# Designing a minibinder against a Pseudomonas phage tail assembly chaperone

The target is a phage tail assembly chaperone from Pseudomonas.

Target sequence: MNEATVFFSATTALFYDTNIYGAQLPADAVEITDELRESLLEAQSLGRQIVADKNGKPMAIERPGPTFEQQVERERFWRDSLLTRTDALVTRYRDEQDSGLMPSLTVEQYRQMQAYRFELRNWPASPNFPSIAHRPSAPTWLSDSAIAL

Starting binder sequence: MRKLDIESLEELKYEVEREIIELIREGFGYKDISKVIKEALDEYAEEHGLDKREYHYVLQLLFNMFDRYYN

The structures and outcomes here are computed rather than measured, so read every effect on binding as a prediction.

1. What's your call on E22Q in the starting binder: keep, cut, or indifferent? Prediction: indifferent; binding is about flat. Glu22, in the binder's first helix, forms a salt bridge with target Arg85. Glutamine gives up the charge and rests against target Phe77 instead. Either the bridge is worth little or the new contact makes up for it. The starting binder remains the baseline, the best design so far and the one each new substitution is made on.

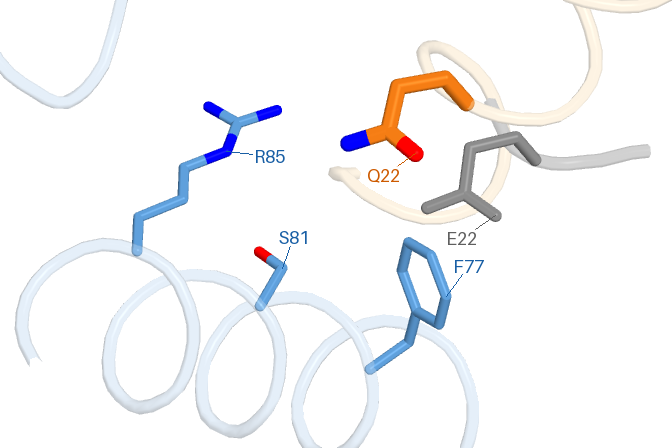
E22Q, with the old side chain in gray, the new one in orange, and target Phe77, Ser81 and Arg85 in blue. Only one of the repeated predictions is pictured each time, with dashes for its possible hydrogen bonds; the discussion ignores those that don't recur across predictions.

2. Is it true that M1I with Y30E would impair recognition of the target? Prediction: true, recognition would be impaired. Tyr30, in the binder's second helix, lies against target Ser45, Gly47 and Arg63. Glutamate keeps only Arg63 of these and brings a negative charge close to target Glu62, while binder Ser34 loses its hydrogen bond to the target's Ser45 backbone. At the binder's tip, residue 1 moves from target Ile20 to Asn19. Lost packing and charge repulsion are plausible causes, though this design cannot separate the substitutions. Both are dropped.

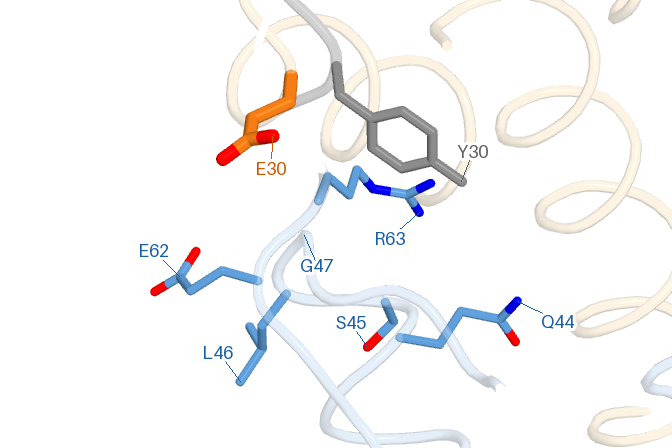
Y30E beside target Gln44, Ser45, Gly47, Glu62 and Arg63.

3. Does the K31M variant hold on to the target more tightly? Prediction: seemingly not; its grip stays similar. Lys31, in the binder's second helix, only grazes target Leu46, whereas methionine settles against it. A nonpolar side chain is a natural partner for leucine, but this contact appears to add little, and the baseline stands.

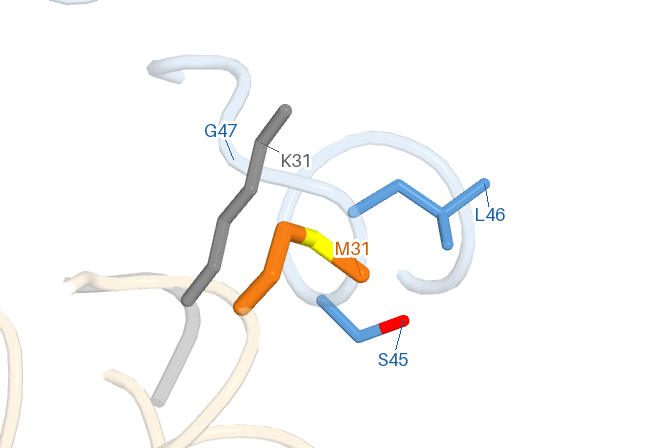
K31M near target Ser45, Leu46 and Gly47.

4. Does H56L affect how the binder binds the target? Prediction: it seems to; binding improves. His56, in the binder's third helix, sits against Glu38 and Leu41 on a target helix. Leucine keeps both contacts and adds target Arg37. It probably suits the nonpolar surface formed by Leu41 and the carbon stems of its charged neighbors. A backbone hydrogen bond also appears from binder Asn71 to target Gln70. H56L joins the baseline.

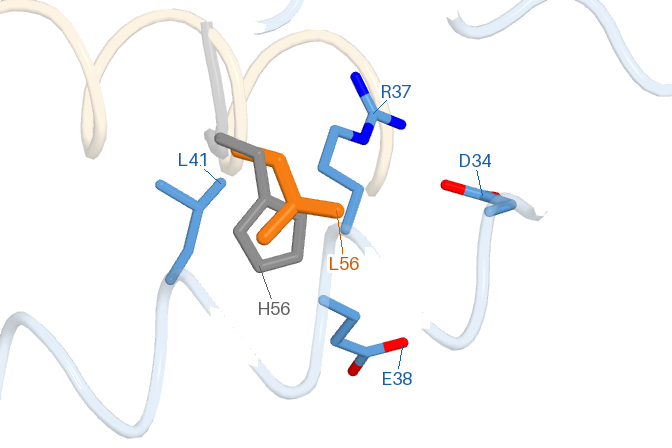
H56L among target Asp34, Arg37, Glu38 and Leu41.

5. What is the expected binding outcome of S34A? Prediction: probably unchanged binding. Ser34, in the binder's second helix, hydrogen-bonds to the backbone of target Ser45. Alanine has no hydroxyl and hardly reaches that residue, and binder Lys38 loses its own bond to Ser45. These bonds seem dispensable, perhaps because water can satisfy the same groups. The baseline keeps serine.

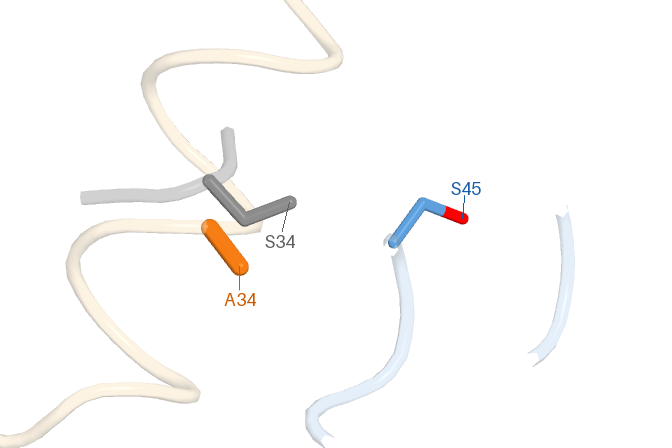
S34A next to target Ser45.

6. If the variant with Y57V and D67E were made, would it lose grip on the target? Prediction: no, its grip stays about the same. Both positions lie in the binder's third helix. Valine touches target Ile20 and Tyr21 as tyrosine does, and glutamate preserves aspartate's hydrogen bond to target Gln44 and salt bridge with Arg63. Each replacement seems able to do the old job, but neither is carried forward.

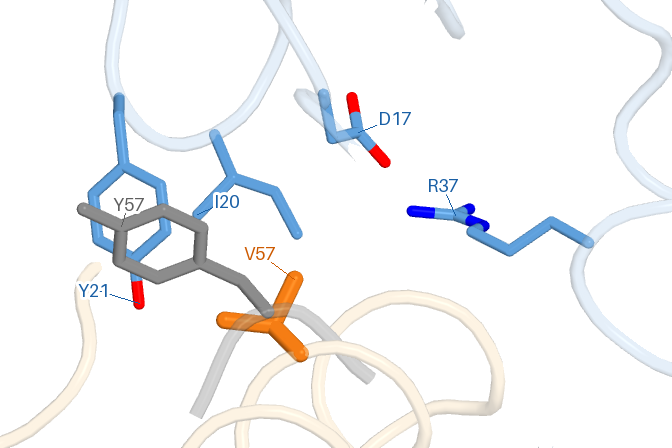
Y57V with target Asp17, Ile20, Tyr21 and Arg37.

7. G27K with R53W would impair recognition of the target: true or not? Prediction: true, recognition would suffer. Arg53, in the binder's third helix, hydrogen-bonds to target Thr5 and forms a salt bridge with Asp17. Tryptophan loses both bonds and spreads over a patch that includes target Asp17, Asn19, Ile20 and Arg37. Binder loop residue 27 only skims the target before and after. The whole binder shifts, and its Tyr30 loses contact with target Gly47 and a hydrogen bond to Arg63. The bulky ring may force that shift, though replacing a flexible glycine could matter too. Neither is kept.

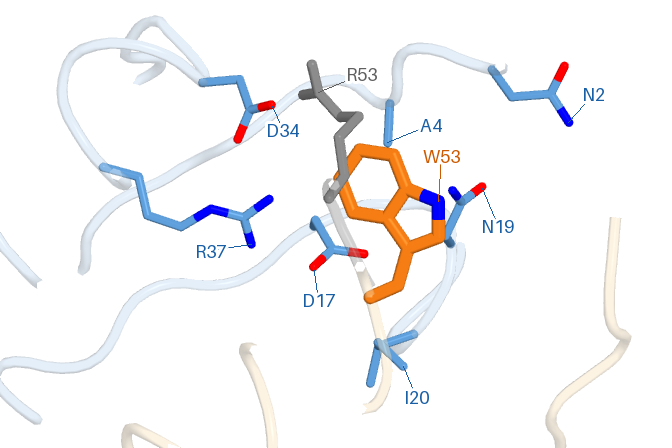
R53W near target Asp17, Asn19, Ile20 and Arg37, with the old binder laid onto the new pose.

8. Does the variant with R25V and Y30W hold the target more tightly? Prediction: seemingly not; its grip loosens. In the binder's first helix, valine keeps Arg25's contact with target Phe77 and adds Trp78 and a backbone hydrogen bond to Arg135. Binder Trp30 still meets target Gly47 and Arg63, but trades tyrosine's hydrogen bond to Arg63 for bonds to the backbone of Gln44 and Ser45. The contacts look richer and do not explain the result. The baseline stands.

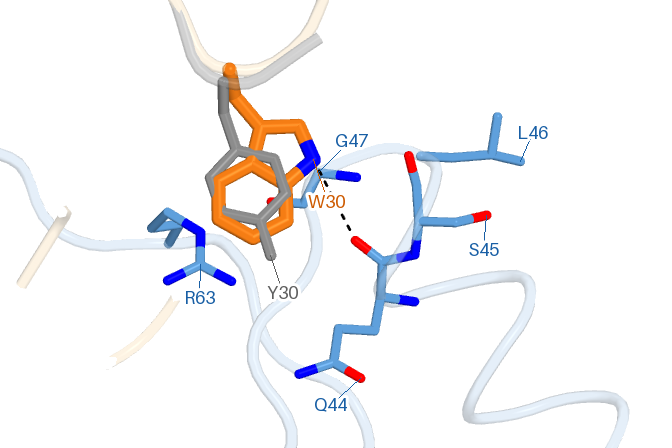
Y30W beside target Gln44, Ser45, Gly47 and Arg63, with the old binder laid onto the new pose.

9. Does Y30Q on its own affect binding? Prediction: it seems to; binding weakens. Glutamine still touches target Arg63 but loses the hydrogen bond to it and the contact with Gly47. Binder Ser34 and Lys38 also lose their bonds to target Ser45, and gains along the third helix apparently fail to compensate. This design isolates position 30, suggesting that tyrosine's flat ring and hydroxyl help seat the second helix. Tyrosine stays.

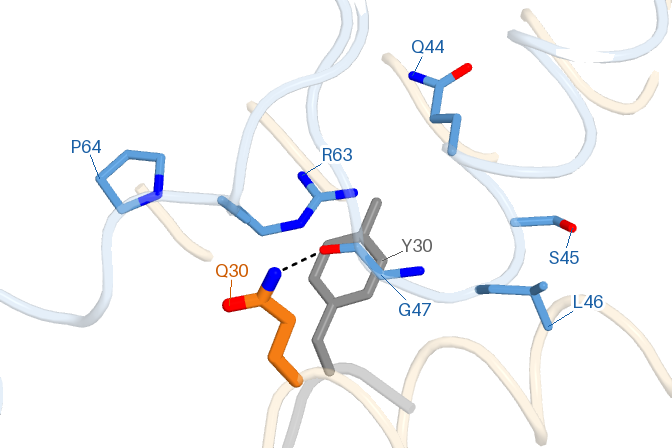
Y30Q with target Gln44, Ser45, Gly47, Arg63 and Pro64.

10. What binding outcome would you expect from E22D? Prediction: probably no change. In the current baseline, binder Glu22 only brushes target Phe77, and the shorter aspartate makes no lasting contact. As with E22Q, there seems to be little to lose here. The substitution is not adopted.

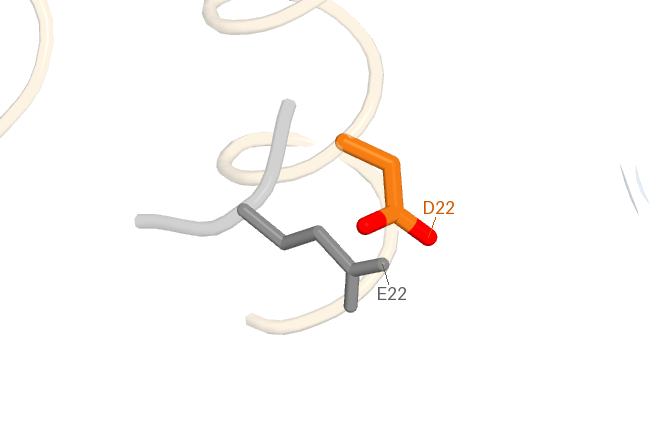
E22D, with no target residue close enough to be drawn.

11. Would a variant carrying Y30D and Q60F lose grip on the target? Prediction: yes, its grip would loosen greatly. Gln60, in the binder's third helix, nestles against target Leu14, Phe15 and Leu41 and hydrogen-bonds to the Phe15 backbone. A phenylalanine side chain cannot make that bond, and aspartate removes the binder's Tyr30 ring from target Gly47 and Arg63. The variant cannot be placed reliably on the target, so its contacts are unknown. Two anchors may be failing at once, but Q60F's share is uncertain. Both are dropped.

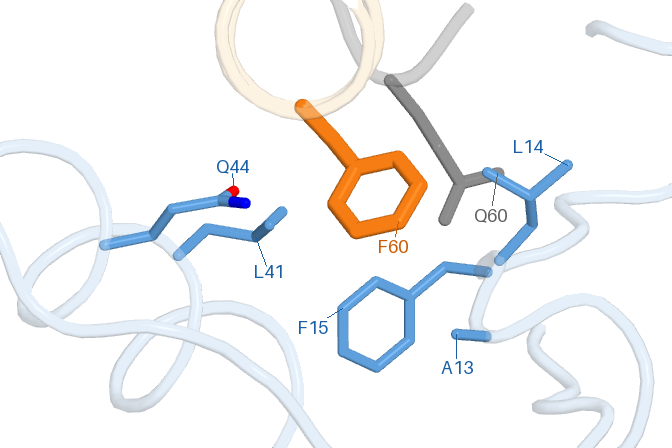
Q60F with target Ala13, Leu14, Phe15, Leu41 and Gln44.

12. What's your call on R53H with F63L: keep, cut, or indifferent? Prediction: keep; binding improves. Histidine gives up binder Arg53's bond to target Thr5 and salt bridge with Asp17, and hydrogen-bonds to target Asp17, Asn19 and Arg37. A compact ring that can both donate and accept hydrogen bonds plausibly suits this mixed polar patch. Farther along the third helix, Leu63 retains phenylalanine's contacts with target Gln44 and Ser45. Binder Lys52 also gains a salt bridge with target Asp34, and binder Asn64 a bond to target Gln44. Neither substitution can be credited alone, and both join H56L in the baseline.

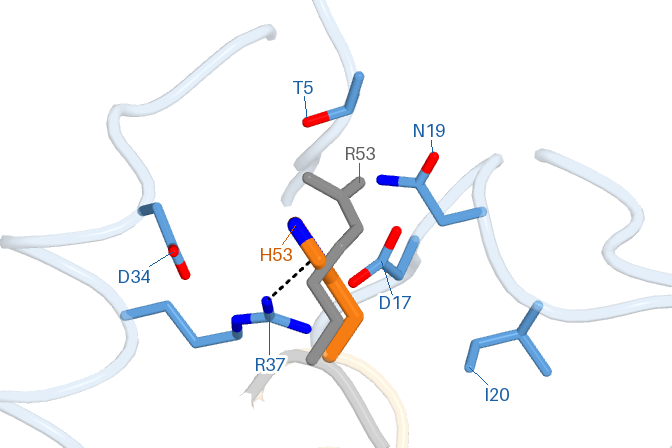
R53H among target Thr5, Asp17, Asn19 and Arg37.

13. Is it true that S34K with K38N would impair recognition? Prediction: true, recognition would be severely impaired. In the binder's second helix, Lys34 still touches target Ser45 but lacks serine's bond to its backbone. Asn38 loses lysine's salt bridge with target Glu42 and bond to Ser45. Nearby, binder Tyr30 loses contacts with target Gln44 and Ser45, and binder Lys31 leaves target Leu46. Since alanine is tolerated at 34, the long lysine may be crowding a close fit, though the lost salt bridge could contribute. The baseline stands.

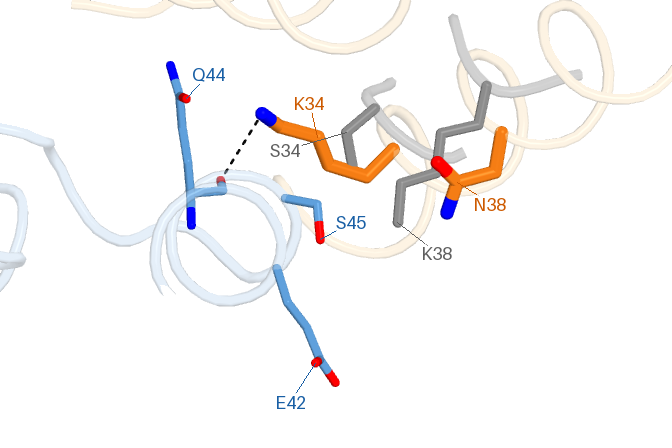
S34K and K38N beside target Glu42, Gln44 and Ser45.

14. Does the M1S variant hold on more tightly? Prediction: seemingly not; its grip stays similar. Met1, in the binder's opening loop, leans on target Tyr21, while serine finds no stable partner. Chain ends are often mobile, which may be why this contact counts for little. The baseline keeps methionine.

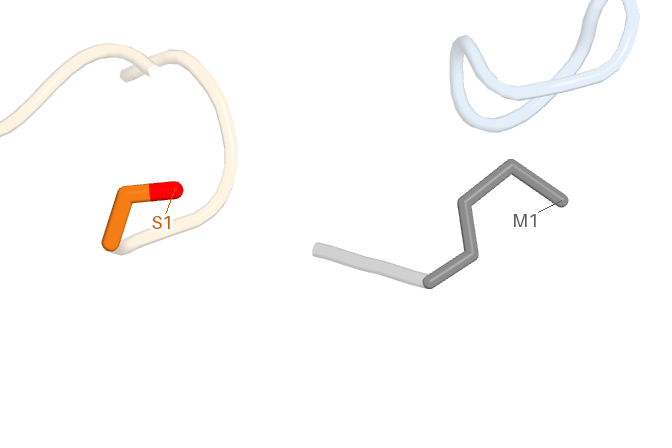
M1S, with the old binder laid onto the new pose and no target residue close enough to be drawn.

15. Do E22V and E26D together affect binding? Prediction: they don't appear to. In the binder's first helix, Val22 loses a faint contact with target Phe77. Asp26 exchanges a backbone hydrogen bond to target Arg135 for a salt bridge with Arg85, but binder Arg25 now lies near that same positive residue. Binder Tyr70 also comes away from target Arg63. Gains and losses may cancel, and the pair is left behind.

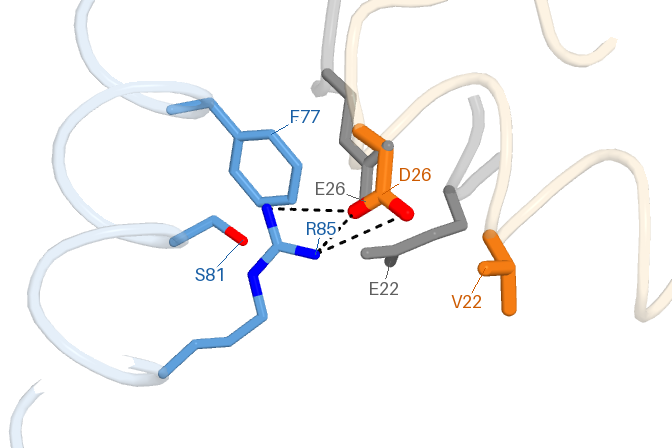
E26D and E22V near target Phe77, Ser81 and Arg85.

16. What is the expected outcome of K52R? Prediction: probably unchanged binding. Lys52, in the binder's third helix, forms salt bridges with target Asp34 and Glu38, and arginine does the same. This acidic patch seems content with either positive side chain. Lysine stays.

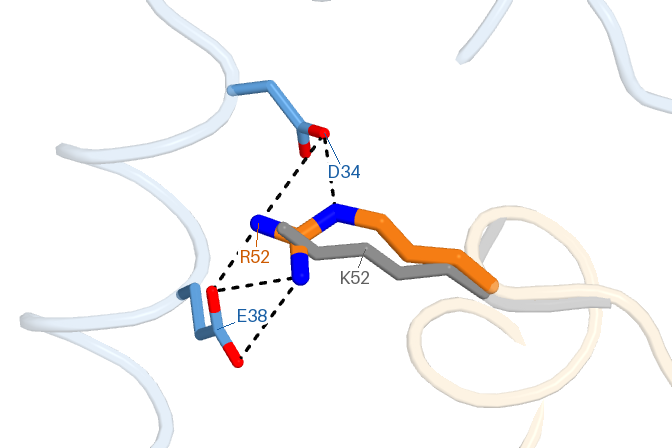
K52R with target Asp34 and Glu38.

17. If K38N were combined with E54F, would the binder lose grip? Prediction: no, its grip stays about the same. Binder Asn38 again loses the bonds to target Glu42 and Ser45. In the third helix, Phe54 rests on target Ile20, which glutamate scarcely reaches, while binder His53 loses its bond to target Arg37. The new packing may offset the losses, or the losses may be minor. Either reading points toward S34K as the likelier problem in design 13, without proving it. Neither substitution is kept.

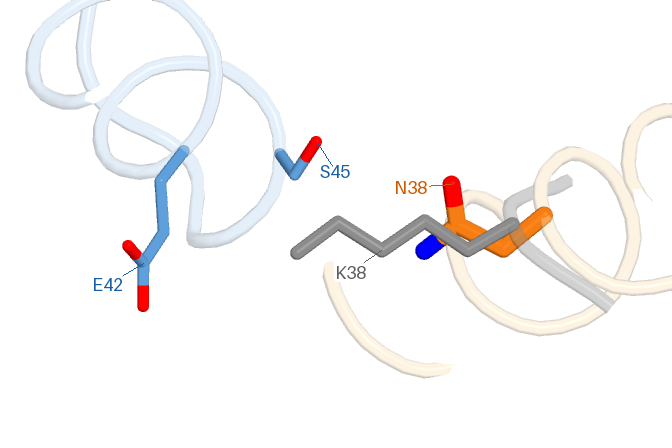
K38N near target Glu42 and Ser45.

The best binder overall is design 12, which carries R53H, H56L and F63L. It is predicted to bind far better than the starting binder, and its interface is modeled with confidence.

Final binder sequence: MRKLDIESLEELKYEVEREIIELIREGFGYKDISKVIKEALDEYAEEHGLDKHEYLYVLQLLLNMFDRYYN

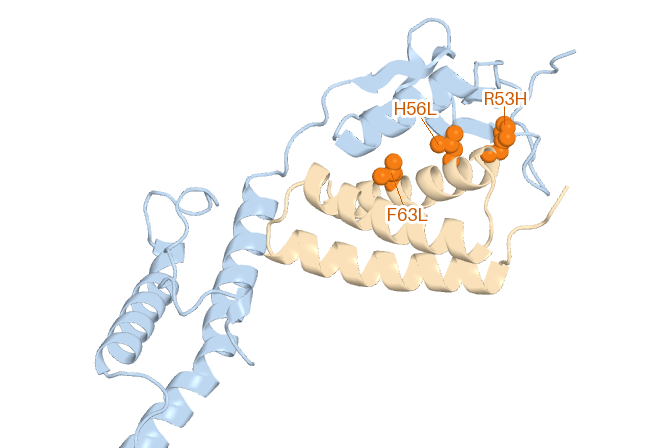
The whole final complex, with the target in pale blue, the binder in pale orange and the side chains that differ from the start as orange spheres.

The predictions favor a binder whose second and third helices carry the interface. On the third helix, they favor a nonpolar leucine at 56 against target Arg37, Glu38 and Leu41. They also favor, as a pair, a compact hydrogen-bonding histidine at 53 and leucine at 63. Binder Gln60 is worth preserving for its bond to the target's Phe15 backbone, although it is never changed alone. Position 52 accepts either lysine or arginine opposite target Asp34 and Glu38, and position 67 appears to accept either acidic residue opposite target Arg63.

On the binder's second helix, the predictions favor tyrosine at 30, beside target Gly47 and Arg63, and a small residue at 34, facing target Ser45. Every design that replaces Tyr30 is predicted to bind worse. A long side chain at 34 and tryptophan at 53 also look best avoided, though that evidence comes from paired substitutions. Binder positions 1, 22, 26, 31 and 57 each tolerate some change, and extra contacts alone are no guarantee of better predicted binding.